# Editing a minibinder against a Herbaspirillum response regulator

The starting design was a 68-residue helical minibinder that lay with its first two helices against the target, a Herbaspirillum response regulator containing a CheY-like receiver domain and an HTH DNA-binding domain. All structures and outcomes here were computed, not measured.

Target sequence: MDIEQYDIILVEDNHAVAAMTRRALGNHQMADNMKWFEDAEGAEEFFFSQGYAHRKELHPFLILLDLNLPLMSGHDFLEMIKSNEATSHIPVVMFSSSEDQQDIDKSYTLGANGYVVKSSDPKVLMDTVADTGTYWLNRNRPARGGLAAQPGAQS

Starting binder: QYPGWEEMPPKFKRHVRFLMRLHALARAGDRKARRFYEEYRAKMLAHDLTPAERRVLESVLEDLARQD

Folding the sequences together gives this model.
Amino acid sequence: MDIEQYDIILVEDNHAVAAMTRRALGNHQMADNMKWFEDAEGAEEFFFSQGYAHRKELHPFLILLDLNLPLMSGHDFLEMIKSNEATSHIPVVMFSSSEDQQDIDKSYTLGANGYVVKSSDPKVLMDTVADTGTYWLNRNRPARGGLAAQPGAQS
Amino acid sequence: QYPGWEEMPPKFKRHVRFLMRLHALARAGDRKARRFYEEYRAKMLAHDLTPAERRVLESVLEDLARQD
Repeated sequence: MDIEQYDIILVEDNHAVAAMTRRALGNHQMADNMKWFEDAEGAEEFFFSQGYAHRKELHPFLILLDLNLPLMSGHDFLEMIKSNEATSHIPVVMFSSSEDQQDIDKSYTLGANGYVVKSSDPKVLMDTVADTGTYWLNRNRPARGGLAAQPGAQS
Repeated sequence: QYPGWEEMPPKFKRHVRFLMRLHALARAGDRKARRFYEEYRAKMLAHDLTPAERRVLESVLEDLARQD
């Protein structure tokens, strides 16, 4: 199995939004290692059937997760990621057009690390993506769960 | 083996594989997987499927029901 390291995993069913997300990240040199899934089922299969969940050294700095997906919802996938000890450390930021406070509150209850609103204005959308990527890739200090404990490894 | 499976879209096949995985976990005693299975099964049956997709799904569900 050819499993690569990805900096960002995007789960987003809207192809135009996914393309704009890649473009916004690319403008800031953050798109080279982005993996896109057009539904949560694909991401679930990648993590839990293809072994990615147990390759903590390859885990991303960020999952950008659309809330409104056709069958498996963003909240379902979020729950699966955060309830599994192998993956619970991975930052998940909701990436949703919903401003409904109930959606926001439920996301945080399920363990979301952030919630950003997809603007219908392309410039605002791209700025939001760039700001989010910059924080999680460049400023955030990831939990060590992304790297399995290594006996005698570096200090 | 389900008649018409080879002609199904990759996305539909992925959804059915997820359904079958949930069922296997539920049969093994995973209570969260049982809840997810029942909810996902209902969502798939309510989803806007082509007639061919619906026939395949119904065959899969009959097979899974035989396994309890």

Helix 1 of the binder faced the target's acidic Asp39, Glu41, Glu44 and Glu45. Helix 2 ran past the target's Asp76 and Glu79, and side chains from both helices touched a nonpolar patch formed by its Leu71, Met72 and Met80. Every edit below was to the binder, and each mutant was compared with the reference, the best design up to that point.

## Phe18Lys, Phe36Trp and Met44Ile

With Phe18Lys, Phe36Trp and Met44Ile made together, predicted recognition of the target deteriorated sharply. Phe18 in helix 1 and Phe36 in helix 2 had both rested against target Met80, while binder Met44 only grazed target Leu71. The mutant could not be placed reliably. Changing both rings may have disrupted nonpolar packing, but no edit could be blamed alone.

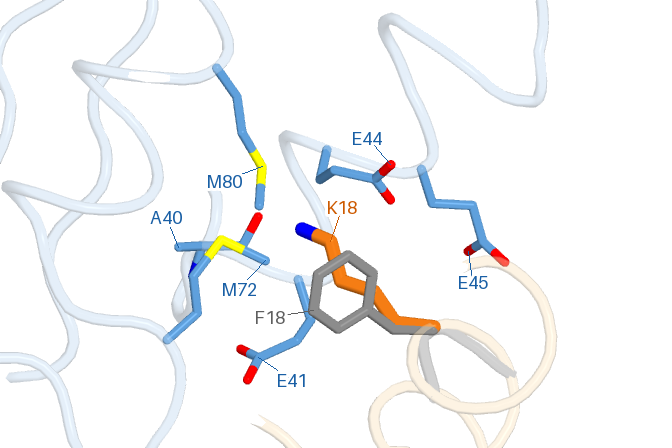
Phe18Lys, overlaid on the earlier pose near target Glu41, Glu44, Met72 and Met80, with the old side chain gray, the new one orange and target residues blue. Here and below, any dashes link polar atoms that lie close in one sampled model; the text goes by what most predictions agree on, which may be fewer bonds.

## Lys32Leu

Lys32Leu, in helix 2, left modelled binding essentially unaffected. The lysine had brushed target Ser83, whereas the leucine leaned against target Glu79. This exchange seemed to matter little, and the reference kept its lysine.

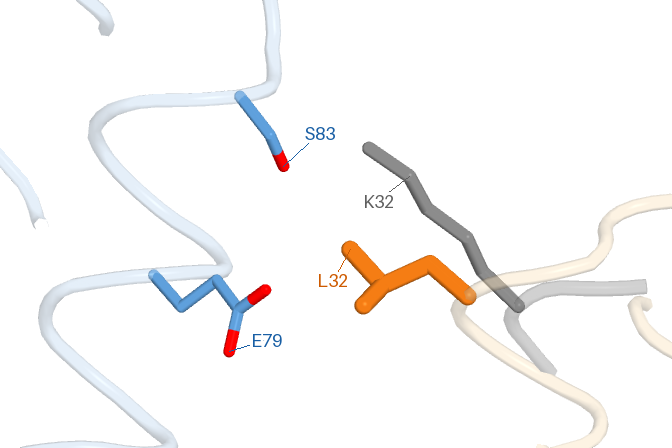
Lys32Leu beside target Glu79 and Ser83.

## Met8Gln, Phe18Thr and Glu39Lys

The mutant carrying Met8Gln, Phe18Thr and Glu39Lys was predicted to bind more favorably and became the reference. Binder Glu39 had sat near the like-charged target Asp76, and lysine turned that repulsion into a salt bridge. Thr18 gave up the ring's contacts with target Met72 and Met80 but hydrogen-bonded to target Glu44. Loop position 8 had no lasting contact either way. Better matching to an acidic surface was a plausible explanation, though the credit could not be divided.

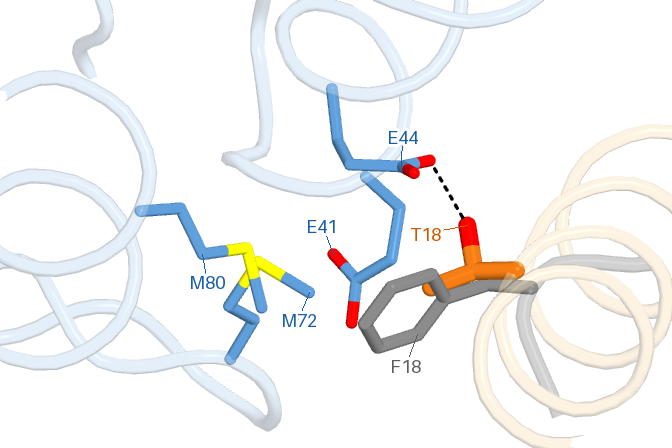
Phe18Thr among target Glu41, Glu44, Met72 and Met80.

## His15Arg

There was reason to expect that His15Arg, in helix 1, made binding stronger. Arginine lost the histidine's hydrogen bond to target Asp39 but stayed against target Glu41 and Leu71, while binder Arg14 gained a salt bridge to target Glu38. Added positive charge probably suited this acidic region, even though Arg15 formed no salt bridge itself. The edit was carried forward.

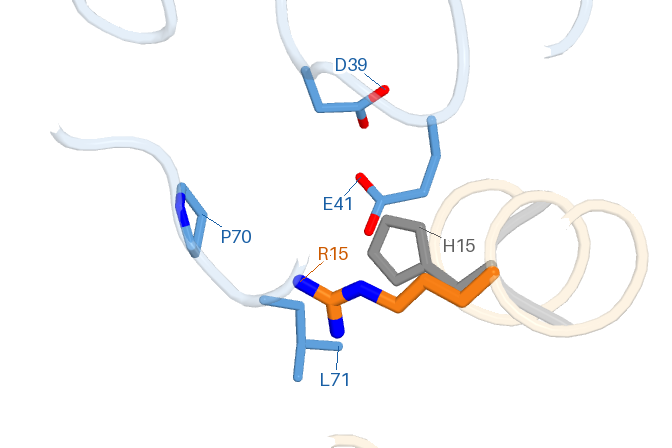
His15Arg near target Asp39, Glu41, Pro70 and Leu71.

## Ala52Gly

With Ala52Gly in place, predicted recognition continued about as before. This helix 3 position made no persistent contact with the target as either residue. Glycine can loosen a helix, but no clear cost appeared, and the reference stood.

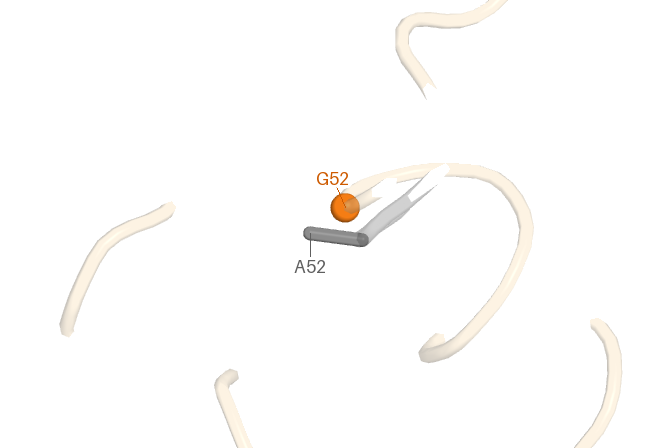
Ala52Gly, with no target residue near enough to draw.

## Lys32Ser

Lys32Ser made no real difference to computed binding. In the current reference, Lys32 lay against target Ser83, and the short serine lost that contact. Together with the leucine result, this suggested that position 32 contributed little. The edit was not adopted.

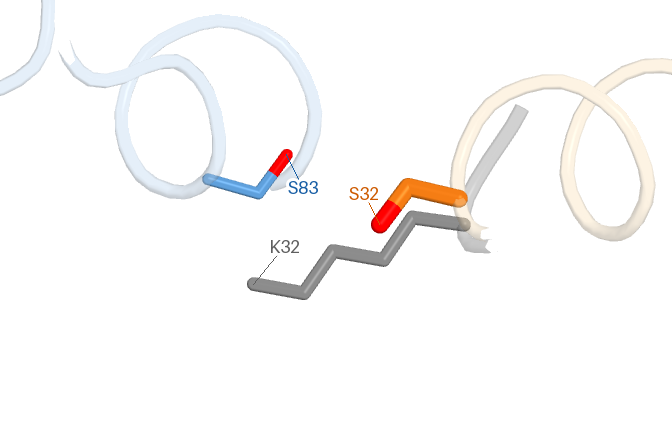
Lys32Ser beside target Ser83.

## Lys32Met, Lys39Arg and Tyr40Arg

The mutant combining Lys32Met, Lys39Arg and Tyr40Arg in helix 2 was predicted to bind far less favorably, and no dependable complex emerged. Position 32 had tolerated other changes, and Arg39 retained the charge that had paired with target Asp76. Suspicion therefore fell on Tyr40, which had hydrogen-bonded to target Glu41 and covered target Leu71 and Met72, but this mutant could not settle the matter.

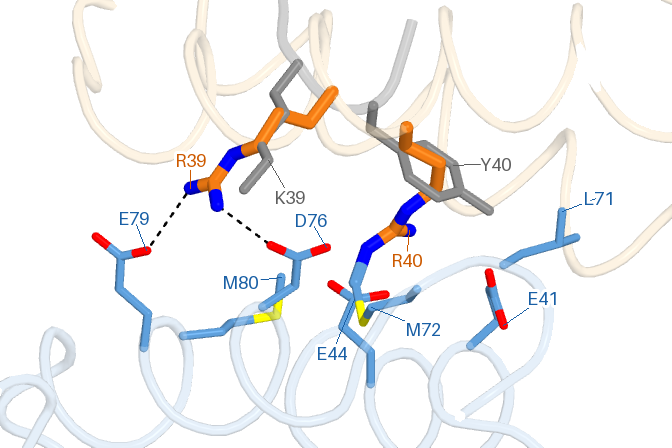
Tyr40Arg and Lys39Arg near target Glu41, Leu71, Met72 and Asp76.

## Arg14His

Arg14His was expected to make binding much weaker. From helix 1, the arginine had formed salt bridges with target Glu38 and Asp39, whereas histidine hydrogen-bonded to target Glu45 instead. Binder Arg17 also lost its salt bridge to that glutamate. Histidine is shorter and mostly uncharged, which probably made it a poor partner for the acidic loop.

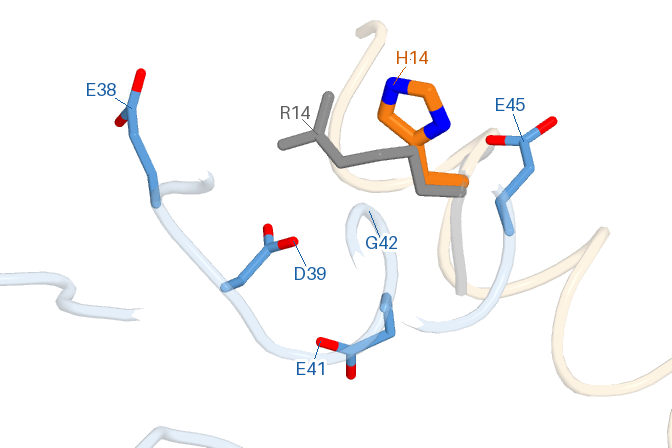
Arg14His near target Glu38, Asp39 and Glu45.

## Arg21Lys

When Arg21Lys was made in helix 1, predicted recognition fell steeply. Arginine had bridged target Glu44 and Glu45 while lying against target Phe48 and Ser49. Lysine kept the Glu44 salt bridge and hydrogen-bonded to Ser49, but lost Glu45 and Phe48. Charge alone seemed insufficient, perhaps because arginine's broad guanidinium group can span neighboring carboxylates more readily.

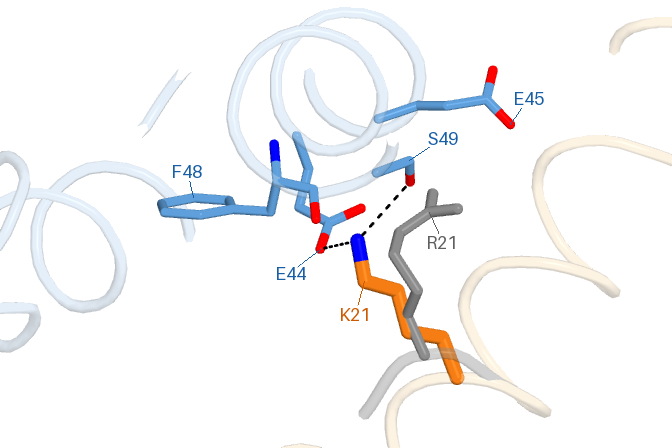
Arg21Lys among target Glu44, Glu45, Phe48 and Ser49.

## Thr18Ser, Tyr40Gln and His47Phe

Together, Thr18Ser, Tyr40Gln and His47Phe greatly diminished modelled binding. Ser18 preserved the hydrogen bond to target Glu44, and Phe47, in a loop, still touched target Leu71. Gln40 held on to target Met72 but lost the tyrosine's contacts with target Glu41 and Leu71. That was the most conspicuous loss, although binder Arg21 and Lys43 also lost salt bridges and no edit was isolated.

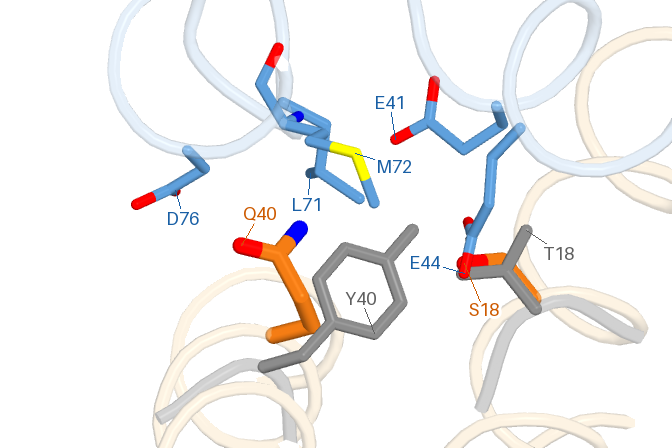
Tyr40Gln and Thr18Ser near target Glu41, Glu44, Leu71 and Met72.

## Lys43Val

The Lys43Val mutant was computed to bind less favorably than the reference. This helix 2 lysine had lain along target Leu71, hydrogen-bonded to its backbone and formed a salt bridge with target Asp76. Valine retained only the nonpolar contact, so the missing charged tip probably explained the decline.

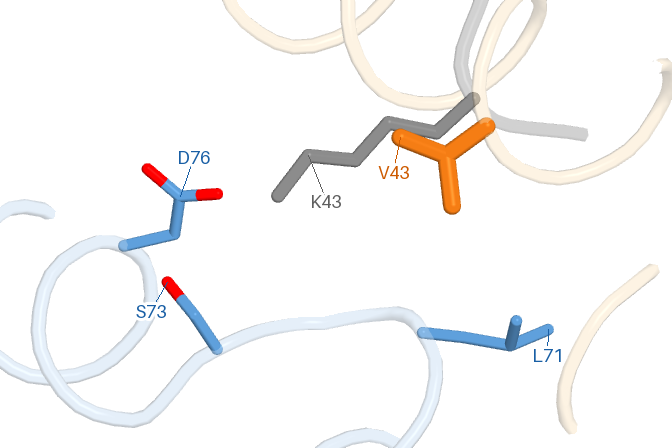
Lys43Val beside target Leu71, Ser73 and Asp76.

## Phe36Tyr

Phe36Tyr gave reason to expect far weaker binding. Phenylalanine had nestled against target Glu79 and Met80, but tyrosine kept only Met80, and binder Leu22 lost its contact with that methionine. The added hydroxyl may have been hard to accommodate without shifting the ring, though these modest changes did not fully explain so large a drop.

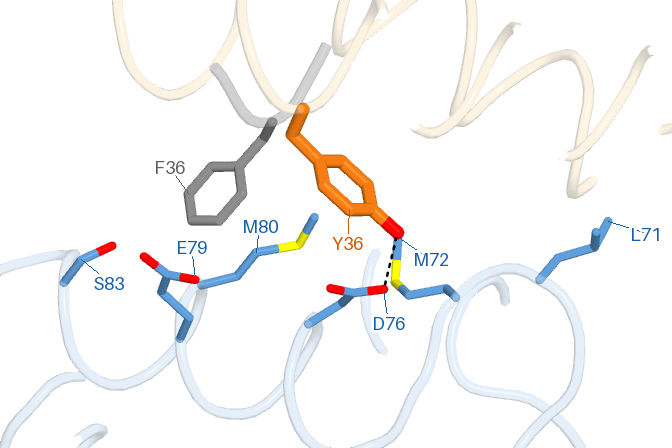
Phe36Tyr near target Met72, Asp76, Glu79 and Met80.

## Arg21Asn, Lys39Pro, Tyr40Phe and Lys43Ile

Once Arg21Asn, Lys39Pro, Tyr40Phe and Lys43Ile were combined, predicted recognition deteriorated severely and the binder's placement became uncertain. The edits removed the charges paired with target Glu44, Glu45 and Asp76, along with the hydroxyl available to target Glu41. They also put a proline in helix 2, where it could distort the backbone. Any of these might have contributed.

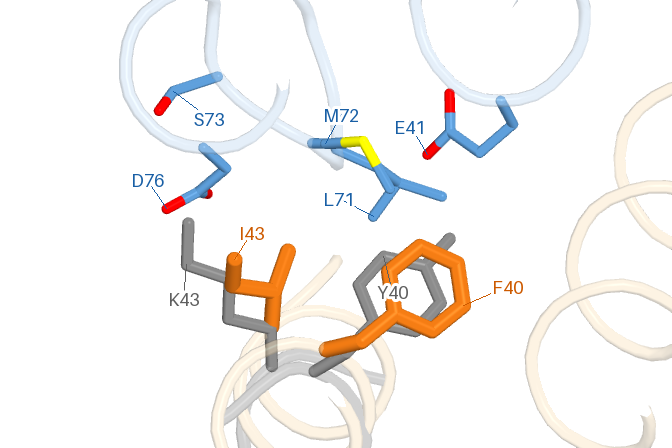
Tyr40Phe and Lys43Ile near target Glu41, Leu71, Met72 and Asp76.

## Lys11Arg, Leu25Ala, Met44Phe and Leu64His

The combination of Lys11Arg, Leu25Ala, Met44Phe and Leu64His enhanced modelled binding, and all four edits entered the reference. In helix 1, Arg11 formed a salt bridge with target Asp39, which lysine had scarcely reached. In helix 2, Phe44 settled against target Leu71, which methionine had only skimmed. Positions 25 and 64 had no stable target contact before or after. The new contacts offered a likely explanation, but neither was tested alone.

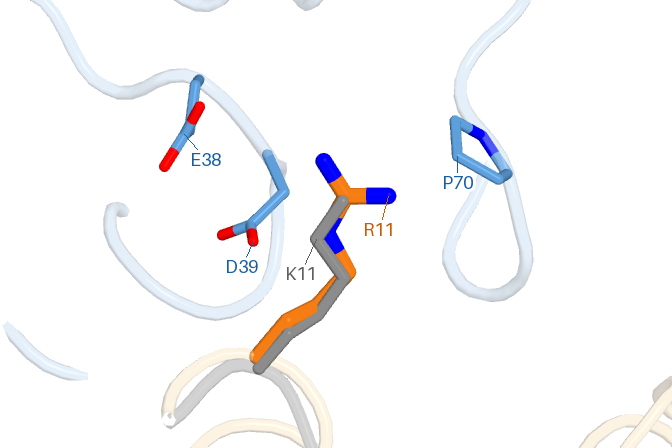
Lys11Arg near target Glu38, Asp39 and Pro70.

## Arg11Lys, Arg21Glu and Lys43Asp

The mutant with Arg11Lys, Arg21Glu and Lys43Asp was predicted to bind less favorably and was set aside. Lys11 lost the salt bridge to target Asp39. Glu21 put negative charge beside target Glu44 and Glu45, and Asp43 did the same beside target Asp76, so attraction presumably became repulsion. The contacts did not explain why this setback was milder than that of Arg21Lys on the earlier reference.

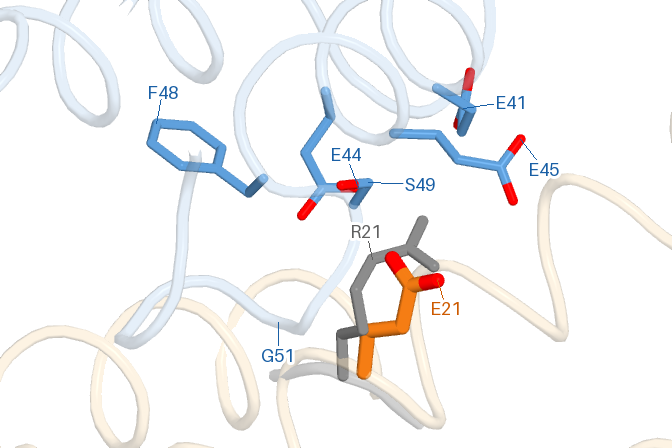
Arg21Glu near target Glu44, Glu45, Phe48 and Ser49.

## Tyr40Arg

Tyr40Arg on its own was expected to make binding far weaker, and it yielded no trustworthy arrangement of the complex. Tyrosine had offered a ring to target Leu71 and Met72 and a hydroxyl to target Glu41. Arginine apparently could not replace that pairing, despite the nearby acid. This edit could also have accounted for the earlier loss alongside Lys32Met and Lys39Arg.

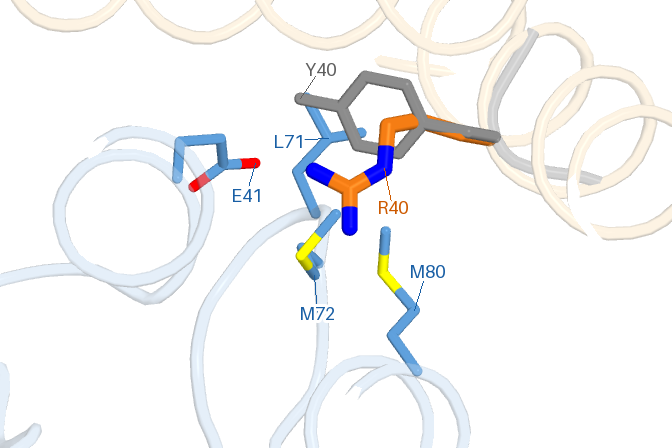
Tyr40Arg, overlaid on the earlier pose near target Glu41, Leu71, Met72 and Met80.

## The resulting design and what the target wants

The best design carried Met8Gln, Lys11Arg, His15Arg, Phe18Thr, Leu25Ala, Glu39Lys, Met44Phe and Leu64His. It was predicted to bind far better than the start, with a confidently modelled interface.

Final binder: QYPGWEEQPPRFKRRVRTLMRLHAAARAGDRKARRFYEKYRAKFLAHDLTPAERRVLESVLEDHARQD

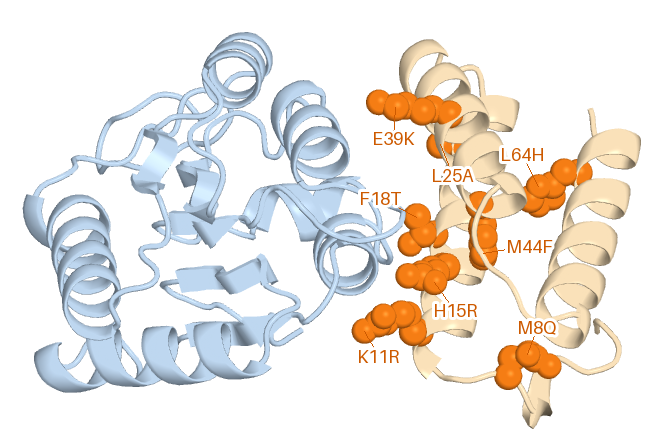
The whole final complex, with the target pale blue, the binder pale orange and side chains that differ from the start as orange spheres.

The predictions favored long, positive side chains facing the target's acids. Single edits supported arginine at binder positions 14, 15 and 21, and lysine at 43 for target Asp76 and the Leu71 backbone. Binder Arg11, Thr18 and Lys39 also suited this surface, though they arrived only in groups. Binder Arg17 and Arg35 paired with target Glu45 and Glu79 but were never edited.

At the nonpolar patch, the predictions favored binder Phe36 against target Met80, and binder Tyr40 across target Leu71, Met72 and Glu41. Binder Phe44 added contact with Leu71, without separate evidence of its worth. Positions 32 and 52 tolerated the single changes tried.

The predictions argued against placing acidic side chains opposite the target's carboxylates, shortening the arginines at 14 and 21, adding a hydroxyl at 36, or trading the ring at 40 for a positive charge.